The target is a bacterial predicted nuclease of the RNase H fold, HicB family.

Target sequence: MKSDMMKYKGYRATVGYDSYDHIFVGHVFGIKDSLNFYGRSIEELENSFHDSIENYLESCERFGKVPEKEFTGTFNIRTTPVIHEKASIYAAENGITLNQVVTMAMEKFLKKVAIN

Starting minibinder sequence: MKLIANSENGFRTKSGKTFDEVSVTADIKGDRVTARLIADGEVLRERNVPFKEANKTDRDLLKEVQ

The predicted pose of the binder on its target:
């Protein structure tokens, strides 16, 4: 079951409820930096989310740190020599890049396992 | 908030001590929040404030780091 996520300025956040403190707790998804925020109502939680993102961006600028983004589309893989060779040959024969071959393969797999 | 340095200089206090990580955390109990500035696992500052002041306090604590 997929969780609903709040969205703001290209960031997504998960929401949970802390029953001990009777407070909603949010966590920004998909970055190594850790951003958390809180609210006693959904409206307060959303405002806190927006404030947290603004504070993050302002702090990064002040520190000279590039703000992290959830997913850039760039990553590294390590695979077998046989798969590397076969993918490279396919790319060359079809006039596309190895990156495009990998993207196509991943798209096909993700549709098969129902991740949209 | 926890930030990990991605430059060779890292984060600094105004006194010039440097850190690889800085965070501001909140411990919420009722209508009060204990906010802490933590650098490389060490608590540098702690404030206890009303809940509605928490966001401002986090911003203020972060201003102690450059």
């Amino acid at each position: 079951m997929k969780s609903d996520m709040m969205k703001y300025k290209g960031y997504r956040a998960t929401v949970g409820y802390d029953s001990y403190d009777h407070i909603f707790v949010g966590h920004v998804f998909g970055i190594k930096d850790s951003l958390n925020f809180y609210g006693r109502s959904i409206e307060e939680l959303e405002n806190s989310f927006h404030d947290s993102i603004e504070n993050y961006l302002e702090s990064c600028e002040r520190f000279g740190k590039v703000p992290e983004k959830e997913f850039t589309g760039t990553f590294n893989i390590r695979t077998t020599p046989v798969i590397h060779e076969k993918a490279s040959i396919y790319a060359a024969e079809n006039g596309i890049t190895l990156n495009q071959v990998v993207t196509m393969a991943m798209e096909k797999f993700l549709k098969k396992v129902a991740i949209n | 908030m926890k930030l990990i340095a991605n430059s060779e200089n890292g984060f600094r206090t105004k006194s010039g001590k440097t850190f690889d990580e800085v965070s501001v955390t909140a411990d919420i109990k009722g209508d009060r929040v204990t906010a802490r500035l933590i650098a490389d696992g060490e608590v540098l500052r702690e404030r206890n404030v009303p809940f509605k002041e928490a966001n401002k306090t986090d911003r203020d604590l972060l201003k102690e780091v450059q």

All structures and binding outcomes here are predictions from modeled target–binder complexes, not measurements.

## Design 1: Leu62→Glu

The binder's Leu62 sits in its helix and makes a backbone hydrogen bond to target Arg62. Is Leu62→Glu harmful or helpful?

Result: Harmful, the prediction says, so the starting design remains the incumbent. The variant cannot be placed reliably on the target. Despite the nearby arginine, a charge probably suits this spot beside target Phe63 less well than leucine does.

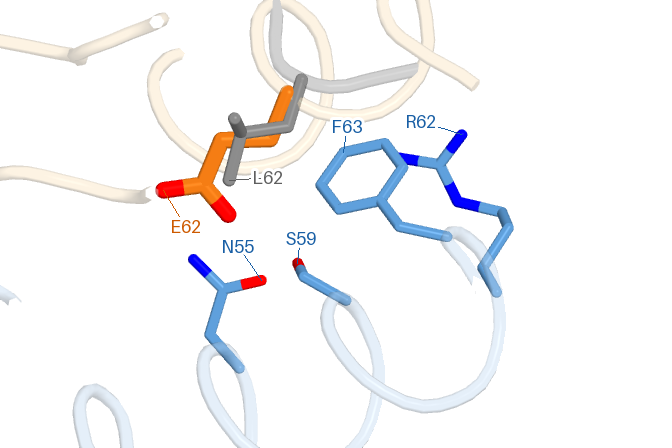
Leu62→Glu overlaid on the incumbent's pose, with the old side chain gray, the new one orange, and target Asn55, Ser59, Arg62 and Phe63 blue. The close-ups each come from a single predicted structure, whose polar contacts are dashed; the text goes by what most predictions agree on, which may be fewer bonds.

## Design 2: Ile28→Leu

Ile28, in the binder's fourth strand, rests against target Ile23 and Tyr38. Is there any binding penalty from Ile28→Leu?

Result: Yes, a large predicted penalty, and no dependable complex emerges. Both side chains are nonpolar and equal in size, so this patch may need isoleucine's particular branching or its preference for strands.

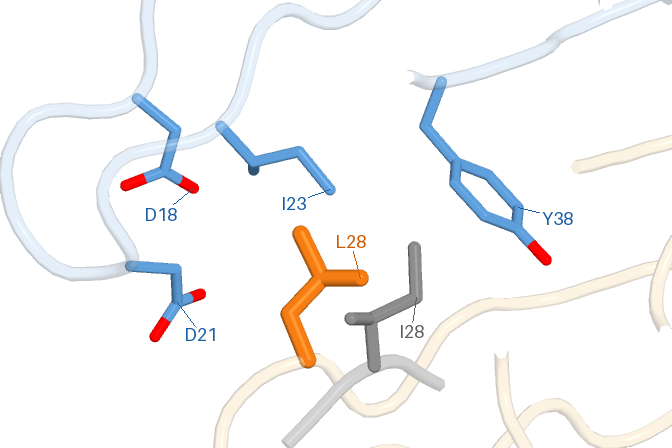
Ile28→Leu with target Asp18, Asp21, Ile23 and Tyr38.

## Design 3: Phe51→Lys

From the binder's helix, Phe51 contacts target Ile23, Tyr38 and Arg40. Is Phe51→Lys a gain-of-affinity replacement?

Result: No, it reduces predicted affinity and leaves the binder's placement uncertain. The likely cost is losing an aromatic ring from a nonpolar patch while bringing positive charge near target Arg40.

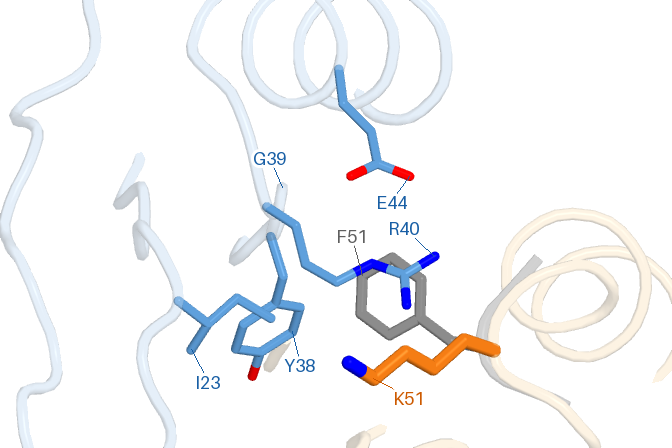
Phe51→Lys overlaid on the incumbent's pose, near target Ile23, Tyr38 and Arg40.

## Design 4: Phe11→Met

Phe11, in the binder's second strand, leans on target Phe63. Is Phe11→Met neutral as far as binding goes?

Result: No, it is predicted to be highly beneficial, and this design becomes the incumbent. Met11 keeps target Phe63 and also reaches Lys65, while binder Arg12 gains a backbone-to-backbone hydrogen bond with Phe63. A flexible nonpolar chain may let the strand settle against the end of the target's helix better than a rigid ring does.

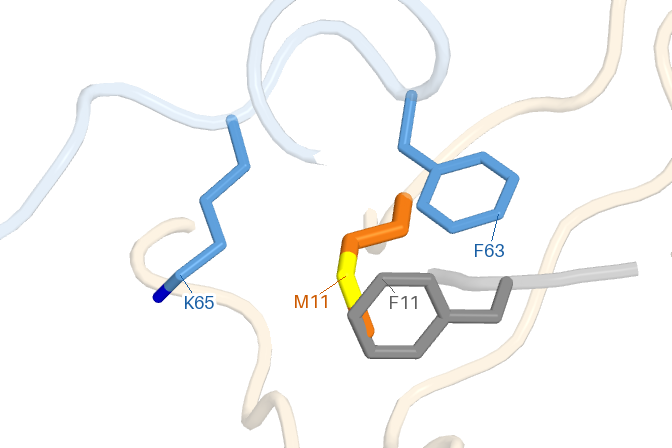
Phe11→Met with target Phe63 and Lys65.

## Design 5: Lys63→Arg

Lys63, in the binder's helix, only grazes target Glu58 and Arg62. Does Lys63→Arg harm or help?

Result: It harms predicted binding greatly. The new arginine forms a salt bridge with target Glu58 but lies near the positive Arg62. The binder shifts: its Asp58 and Gln66 gain contacts, while its Met1 loses target Leu35, Asn55 and Tyr56. Repulsion and lost packing plausibly outweigh the salt bridge.

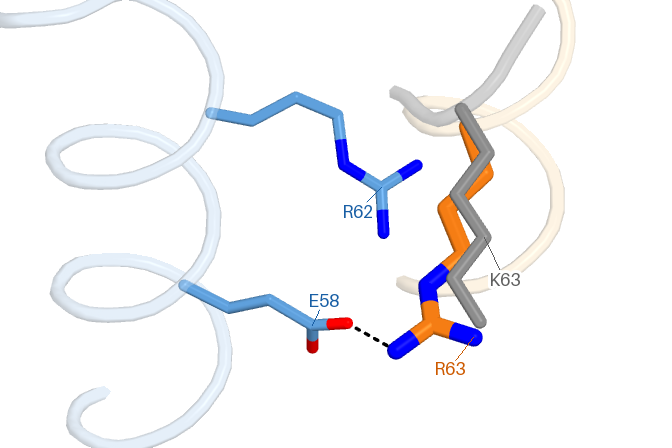
Lys63→Arg with target Glu58 and Arg62.

## Design 6: Leu3→Ser

Leu3, in the binder's first strand, nestles against target Tyr56, Phe63 and Lys65. Does Leu3→Ser carry a binding penalty?

Result: Yes, a penalty is predicted. Ser3 holds no lasting contact, and the binder moves. Its Lys2 gains a salt bridge with target Asp18, but its Met1 leaves target Leu35, Asn55 and Tyr56. Serine is probably too small and polar to cover the aromatic patch.

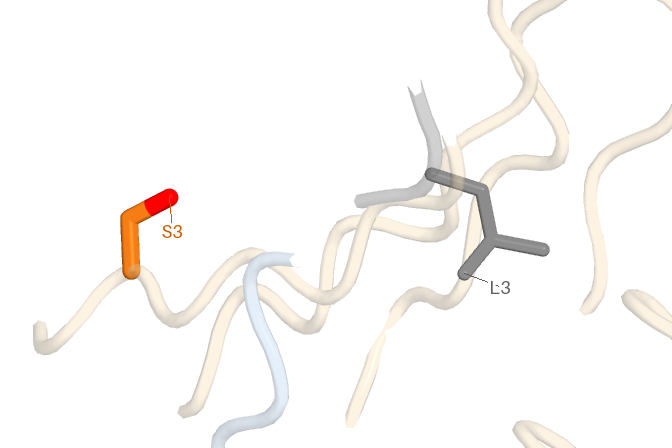
Leu3→Ser with the incumbent overlaid on the new pose and no target residue near enough to draw.

## Design 7: Met11→Val + Arg59→Phe

Binder Met11 touches target Phe63 and Lys65. Arg59, in the binder's helix, lies against target Asn55 and forms a salt bridge with Glu58. Does Met11→Val + Arg59→Phe raise affinity?

Result: No, predicted affinity falls sharply, with no trustworthy arrangement of the two chains. Losing the salt bridge and shortening residue 11 could both contribute, but this design cannot separate them.

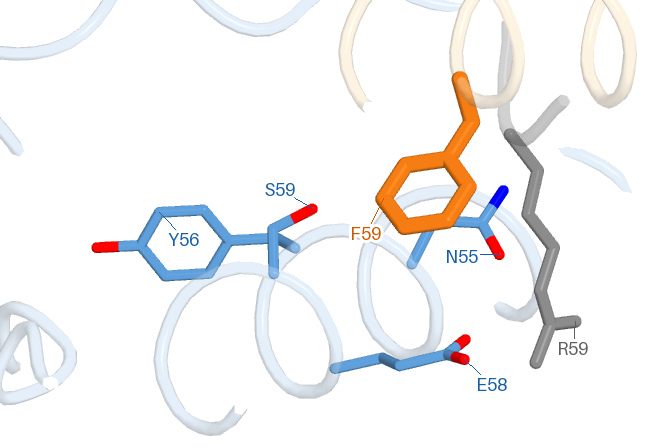
Arg59→Phe with target Asn55, Tyr56, Glu58 and Ser59.

## Design 8: Asn55→Tyr

The binder's own Asn55, in its helix, touches and hydrogen-bonds to target Ser48. Is Asn55→Tyr a neutral change?

Result: No, it is strongly detrimental in the prediction, and the docking becomes unreliable. Tyrosine is probably too bulky to reproduce the small amide's close polar contact with the target's helix.

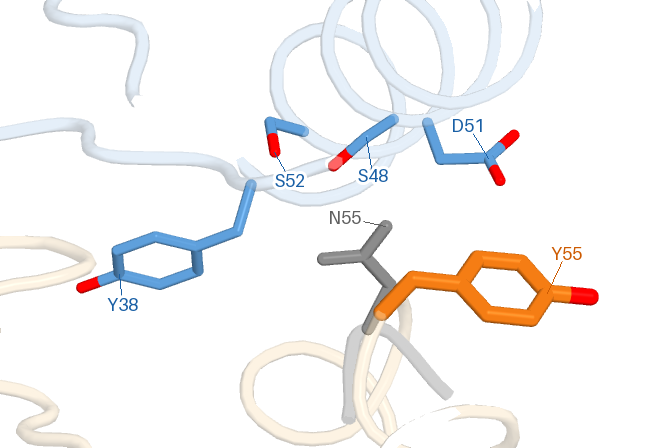
Asn55→Tyr overlaid on the incumbent's pose, near target Tyr38, Ser48, Asp51 and Ser52.

## Design 9: Phe51→Trp

In the incumbent, binder Phe51 covers target Ile23, Tyr38, Gly39 and Arg40. Is Phe51→Trp harmful or helpful?

Result: Very harmful, by the prediction, which finds no convincing fit. Since lysine also fares poorly here, the site seems to want a nonpolar ring but to lack room for tryptophan's larger one.

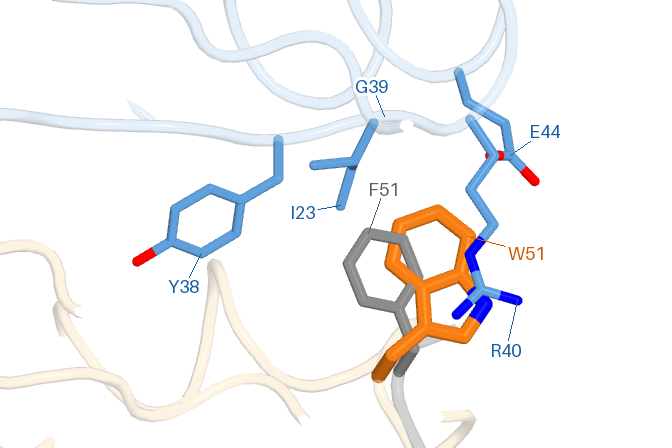
Phe51→Trp with target Ile23, Tyr38, Gly39 and Arg40.

## Design 10: Leu3→Gly + Phe19→Met

Binder Leu3 contacts target Tyr56, Phe63 and Lys65, and Phe19, in the binder's third strand, also meets Phe63. Any binding penalty from Leu3→Gly + Phe19→Met?

Result: Yes, a heavy one is predicted, and the complex is poorly defined. Glycine removes leucine's packing and tends to loosen strands, a reading consistent with the serine variant, though Met19 may share the blame.

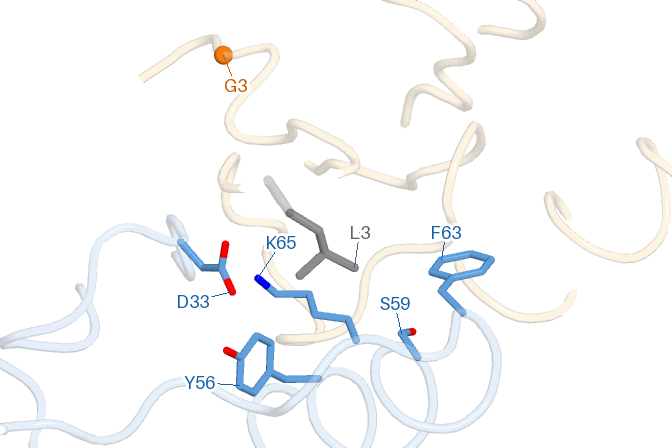
Leu3→Gly overlaid on the incumbent's pose, near target Tyr56, Phe63 and Lys65.

## Design 11: Lys2→Ser

Lys2, in the binder's first strand, hydrogen-bonds backbone to backbone with target Ser34. Is Lys2→Ser a gain-of-affinity replacement?

Result: No, computed affinity drops steeply, and the binder finds no clear position. Serine could make the same backbone bond, so the contacts do not explain the loss.

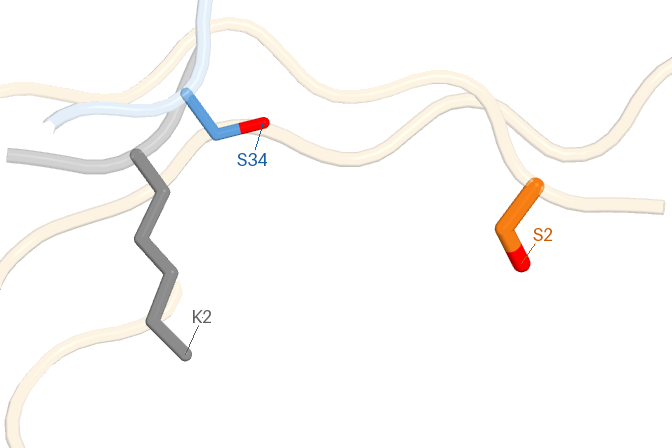
Lys2→Ser overlaid on the incumbent's pose, near target Ser34.

## Design 12: Asn6→Ile

Asn6, further along the binder's first strand, hydrogen-bonds to the backbone of target Val66. Is Asn6→Ile neutral for binding?

Result: No, it is predicted to be beneficial, and Ile6 joins Met11 in the new incumbent. Ile6 lies against target Tyr56, Cys60 and Lys65. The binder shifts, with its Met1 trading target Leu35, Asn55 and Tyr56 for Val25 and Tyr38, and its Lys2 backbone bonding to target Asn36. A nonpolar, strand-favoring side chain probably gives the strand a new anchor at Tyr56.

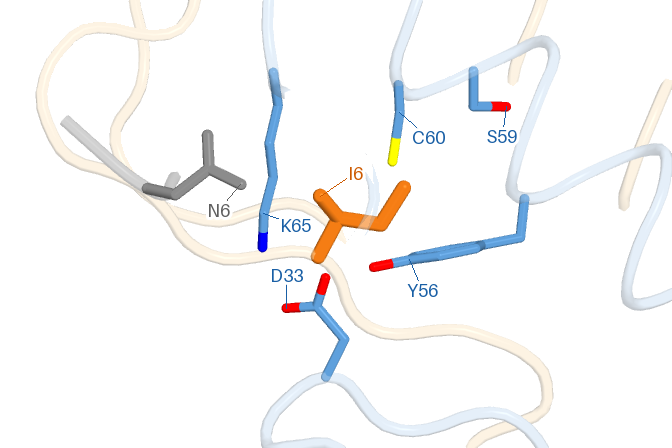
Asn6→Ile with the previous binder overlaid on the new pose, near target Tyr56, Cys60 and Lys65.

## Design 13: Met11→Val

Binder Met11 now rests on target Phe63 alone. Does Met11→Val harm or help?

Result: It harms predicted binding. Val11 still touches Phe63, and binder Ile6 gains that contact but loses target Cys60. Binder Ser7 and Glu8 both let go of target Lys65. The shorter side chain may change how the neighboring strand sits.

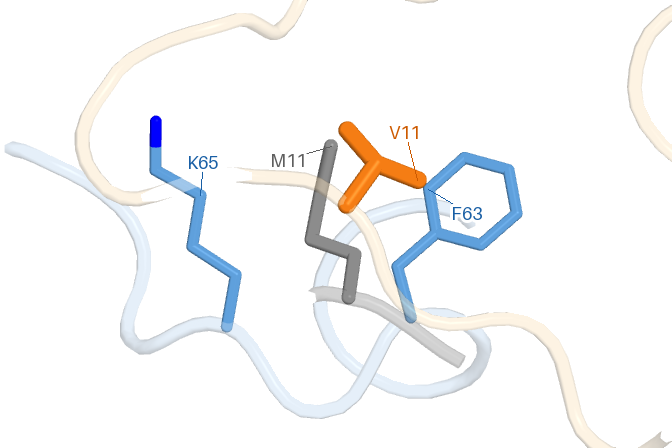
Met11→Val with target Phe63 and Lys65.

## Design 14: Ile4→Ser + Arg12→Leu

Ile4, in the binder's first strand, contacts target Leu35 and Tyr56. Arg12, in its second, shares a backbone hydrogen bond with target Phe63. Is there a binding penalty from Ile4→Ser + Arg12→Leu?

Result: Yes, a severe computed penalty, with no credible docking. Losing isoleucine's nonpolar surface is a plausible cause, since leucine could keep the backbone bond, but neither replacement is tested alone.

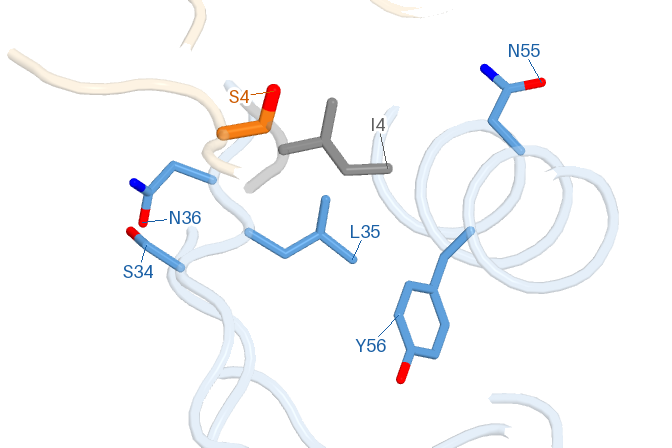
Ile4→Ser with target Ser34, Leu35, Asn36 and Tyr56.

## Design 15: Leu62→Met

Binder Leu62 still bonds through its backbone to target Arg62. Is Leu62→Met a neutral change?

Result: Yes, about neutral in the prediction, so the incumbent keeps leucine. Met62 retains the bond and adds contact with target Asn55 and Phe63, without a clear benefit. Set beside the glutamate variant, this suggests that nonpolar character matters more here than exact shape.

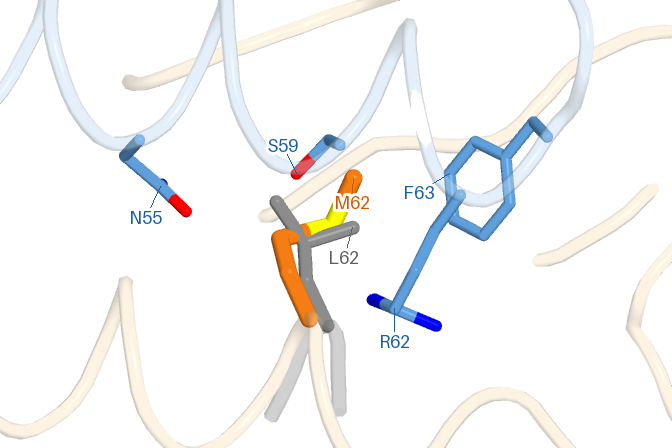
Leu62→Met with target Asn55, Ser59, Arg62 and Phe63.

## Design 16: Lys2→Ser + Leu3→Trp

Binder Lys2 and Leu3 now both make backbone hydrogen bonds to target Asn36, and Leu3 touches target Tyr38. Does Lys2→Ser + Leu3→Trp improve affinity?

Result: No, expected affinity is much lower, and the binding geometry is unresolved. Lys2→Ser alone is very costly in Design 11, so the loss cannot be pinned on tryptophan's bulk.

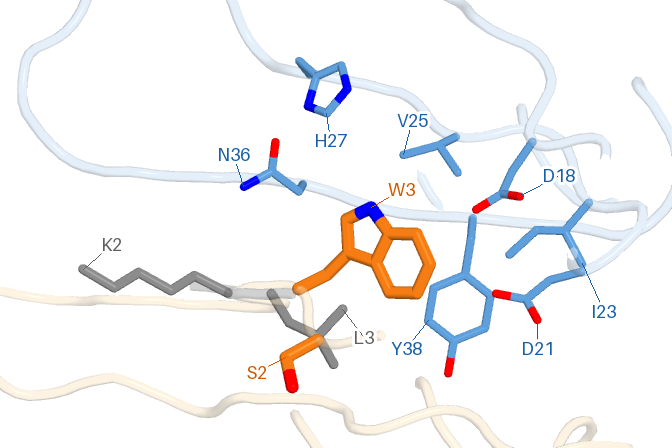
Lys2→Ser + Leu3→Trp overlaid on the incumbent's pose, near target Ile23, Val25, Asn36 and Tyr38.

## Design 17: Asp31→Asn + Phe51→Asp

Asp31, in a binder loop, forms a salt bridge with target Arg40, while binder Phe51 sits against target Ile23, Tyr38 and Arg40. Is Asp31→Asn + Phe51→Asp harmful or helpful?

Result: Very harmful to predicted binding, with no reliable complex to inspect. The pair removes both the loop's charge and the ring. The other position 51 variants suggest that the ring matters, while the share due to Asn31 is unknown.

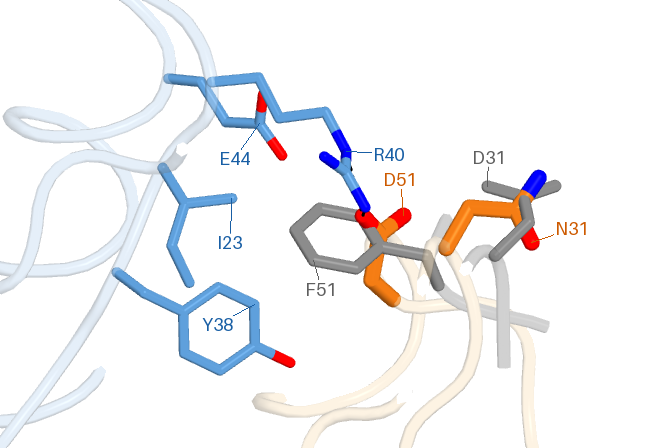
Asp31→Asn + Phe51→Asp with target Ile23, Tyr38, Arg40 and Glu44.

## Design 18: Glu8→Ile + Met11→Val

Glu8, in the binder's first strand, touches target Lys65, and binder Met11 touches target Phe63. Any binding penalty from Glu8→Ile + Met11→Val?

Result: None; the prediction is a bonus, and this design becomes the incumbent. Ile8 contacts target Tyr56, Phe63 and Lys65, while Val11 stays on Phe63. Backbone bonding to target Asn36 passes from binder Lys2 and Leu3 to Ile4 and Ala5, and binder Met1 leaves target Tyr38 for Asp18 and Ile23. Because Met11→Val alone is detrimental, Ile8 probably drives the gain by covering the aromatic patch, although valine may behave differently beside it.

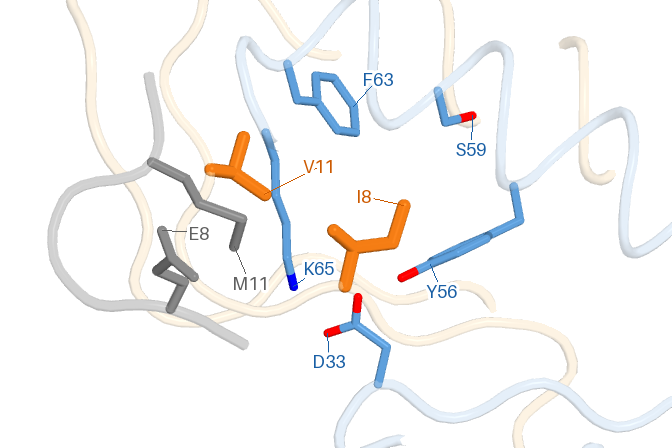
Glu8→Ile + Met11→Val with the previous binder overlaid on the new pose, near target Tyr56, Phe63 and Lys65.

## What the target wants

Design 18 is the best overall and is predicted to bind far better than the start, from which it differs by Asn6→Ile + Glu8→Ile + Phe11→Val.

Final sequence: MKLIAISINGVRTKSGKTFDEVSVTADIKGDRVTARLIADGEVLRERNVPFKEANKTDRDLLKEVQ

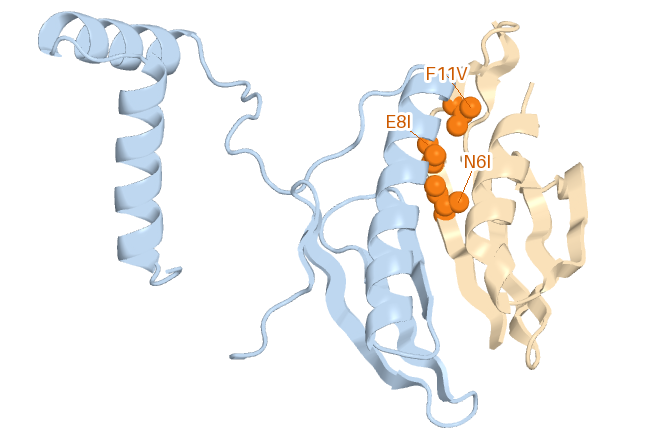
The whole final complex, with the target pale blue, the binder pale orange, and side chains that differ from the start as orange spheres.

The predictions favor a binder whose first strand pairs with the backbone of target Ser34 and Asn36 and presents nonpolar side chains to target Leu35, Tyr56 and Phe63. Isoleucines at binder positions 6 and 8 fill that role. At binder position 11, methionine beats phenylalanine and valine in single replacements, though valine serves alongside Ile8. Binder position 62 accepts leucine or methionine.

At the patch around target Ile23 and Tyr38, the predictions favor specific shapes: isoleucine at binder position 28 and phenylalanine at 51. They also favor keeping the binder's small, polar Asn55 against target Ser48. The best design has salt bridges from binder Asp31 to target Arg40 and from binder Arg59 and Lys63 to target Glu58, though their individual worth is untested.

The modeled outcomes argue against charge at binder positions 51 and 62, larger rings at 51 and 55, and arginine at 63. They also discourage serine at 2 or 3 and, less certainly, at 4.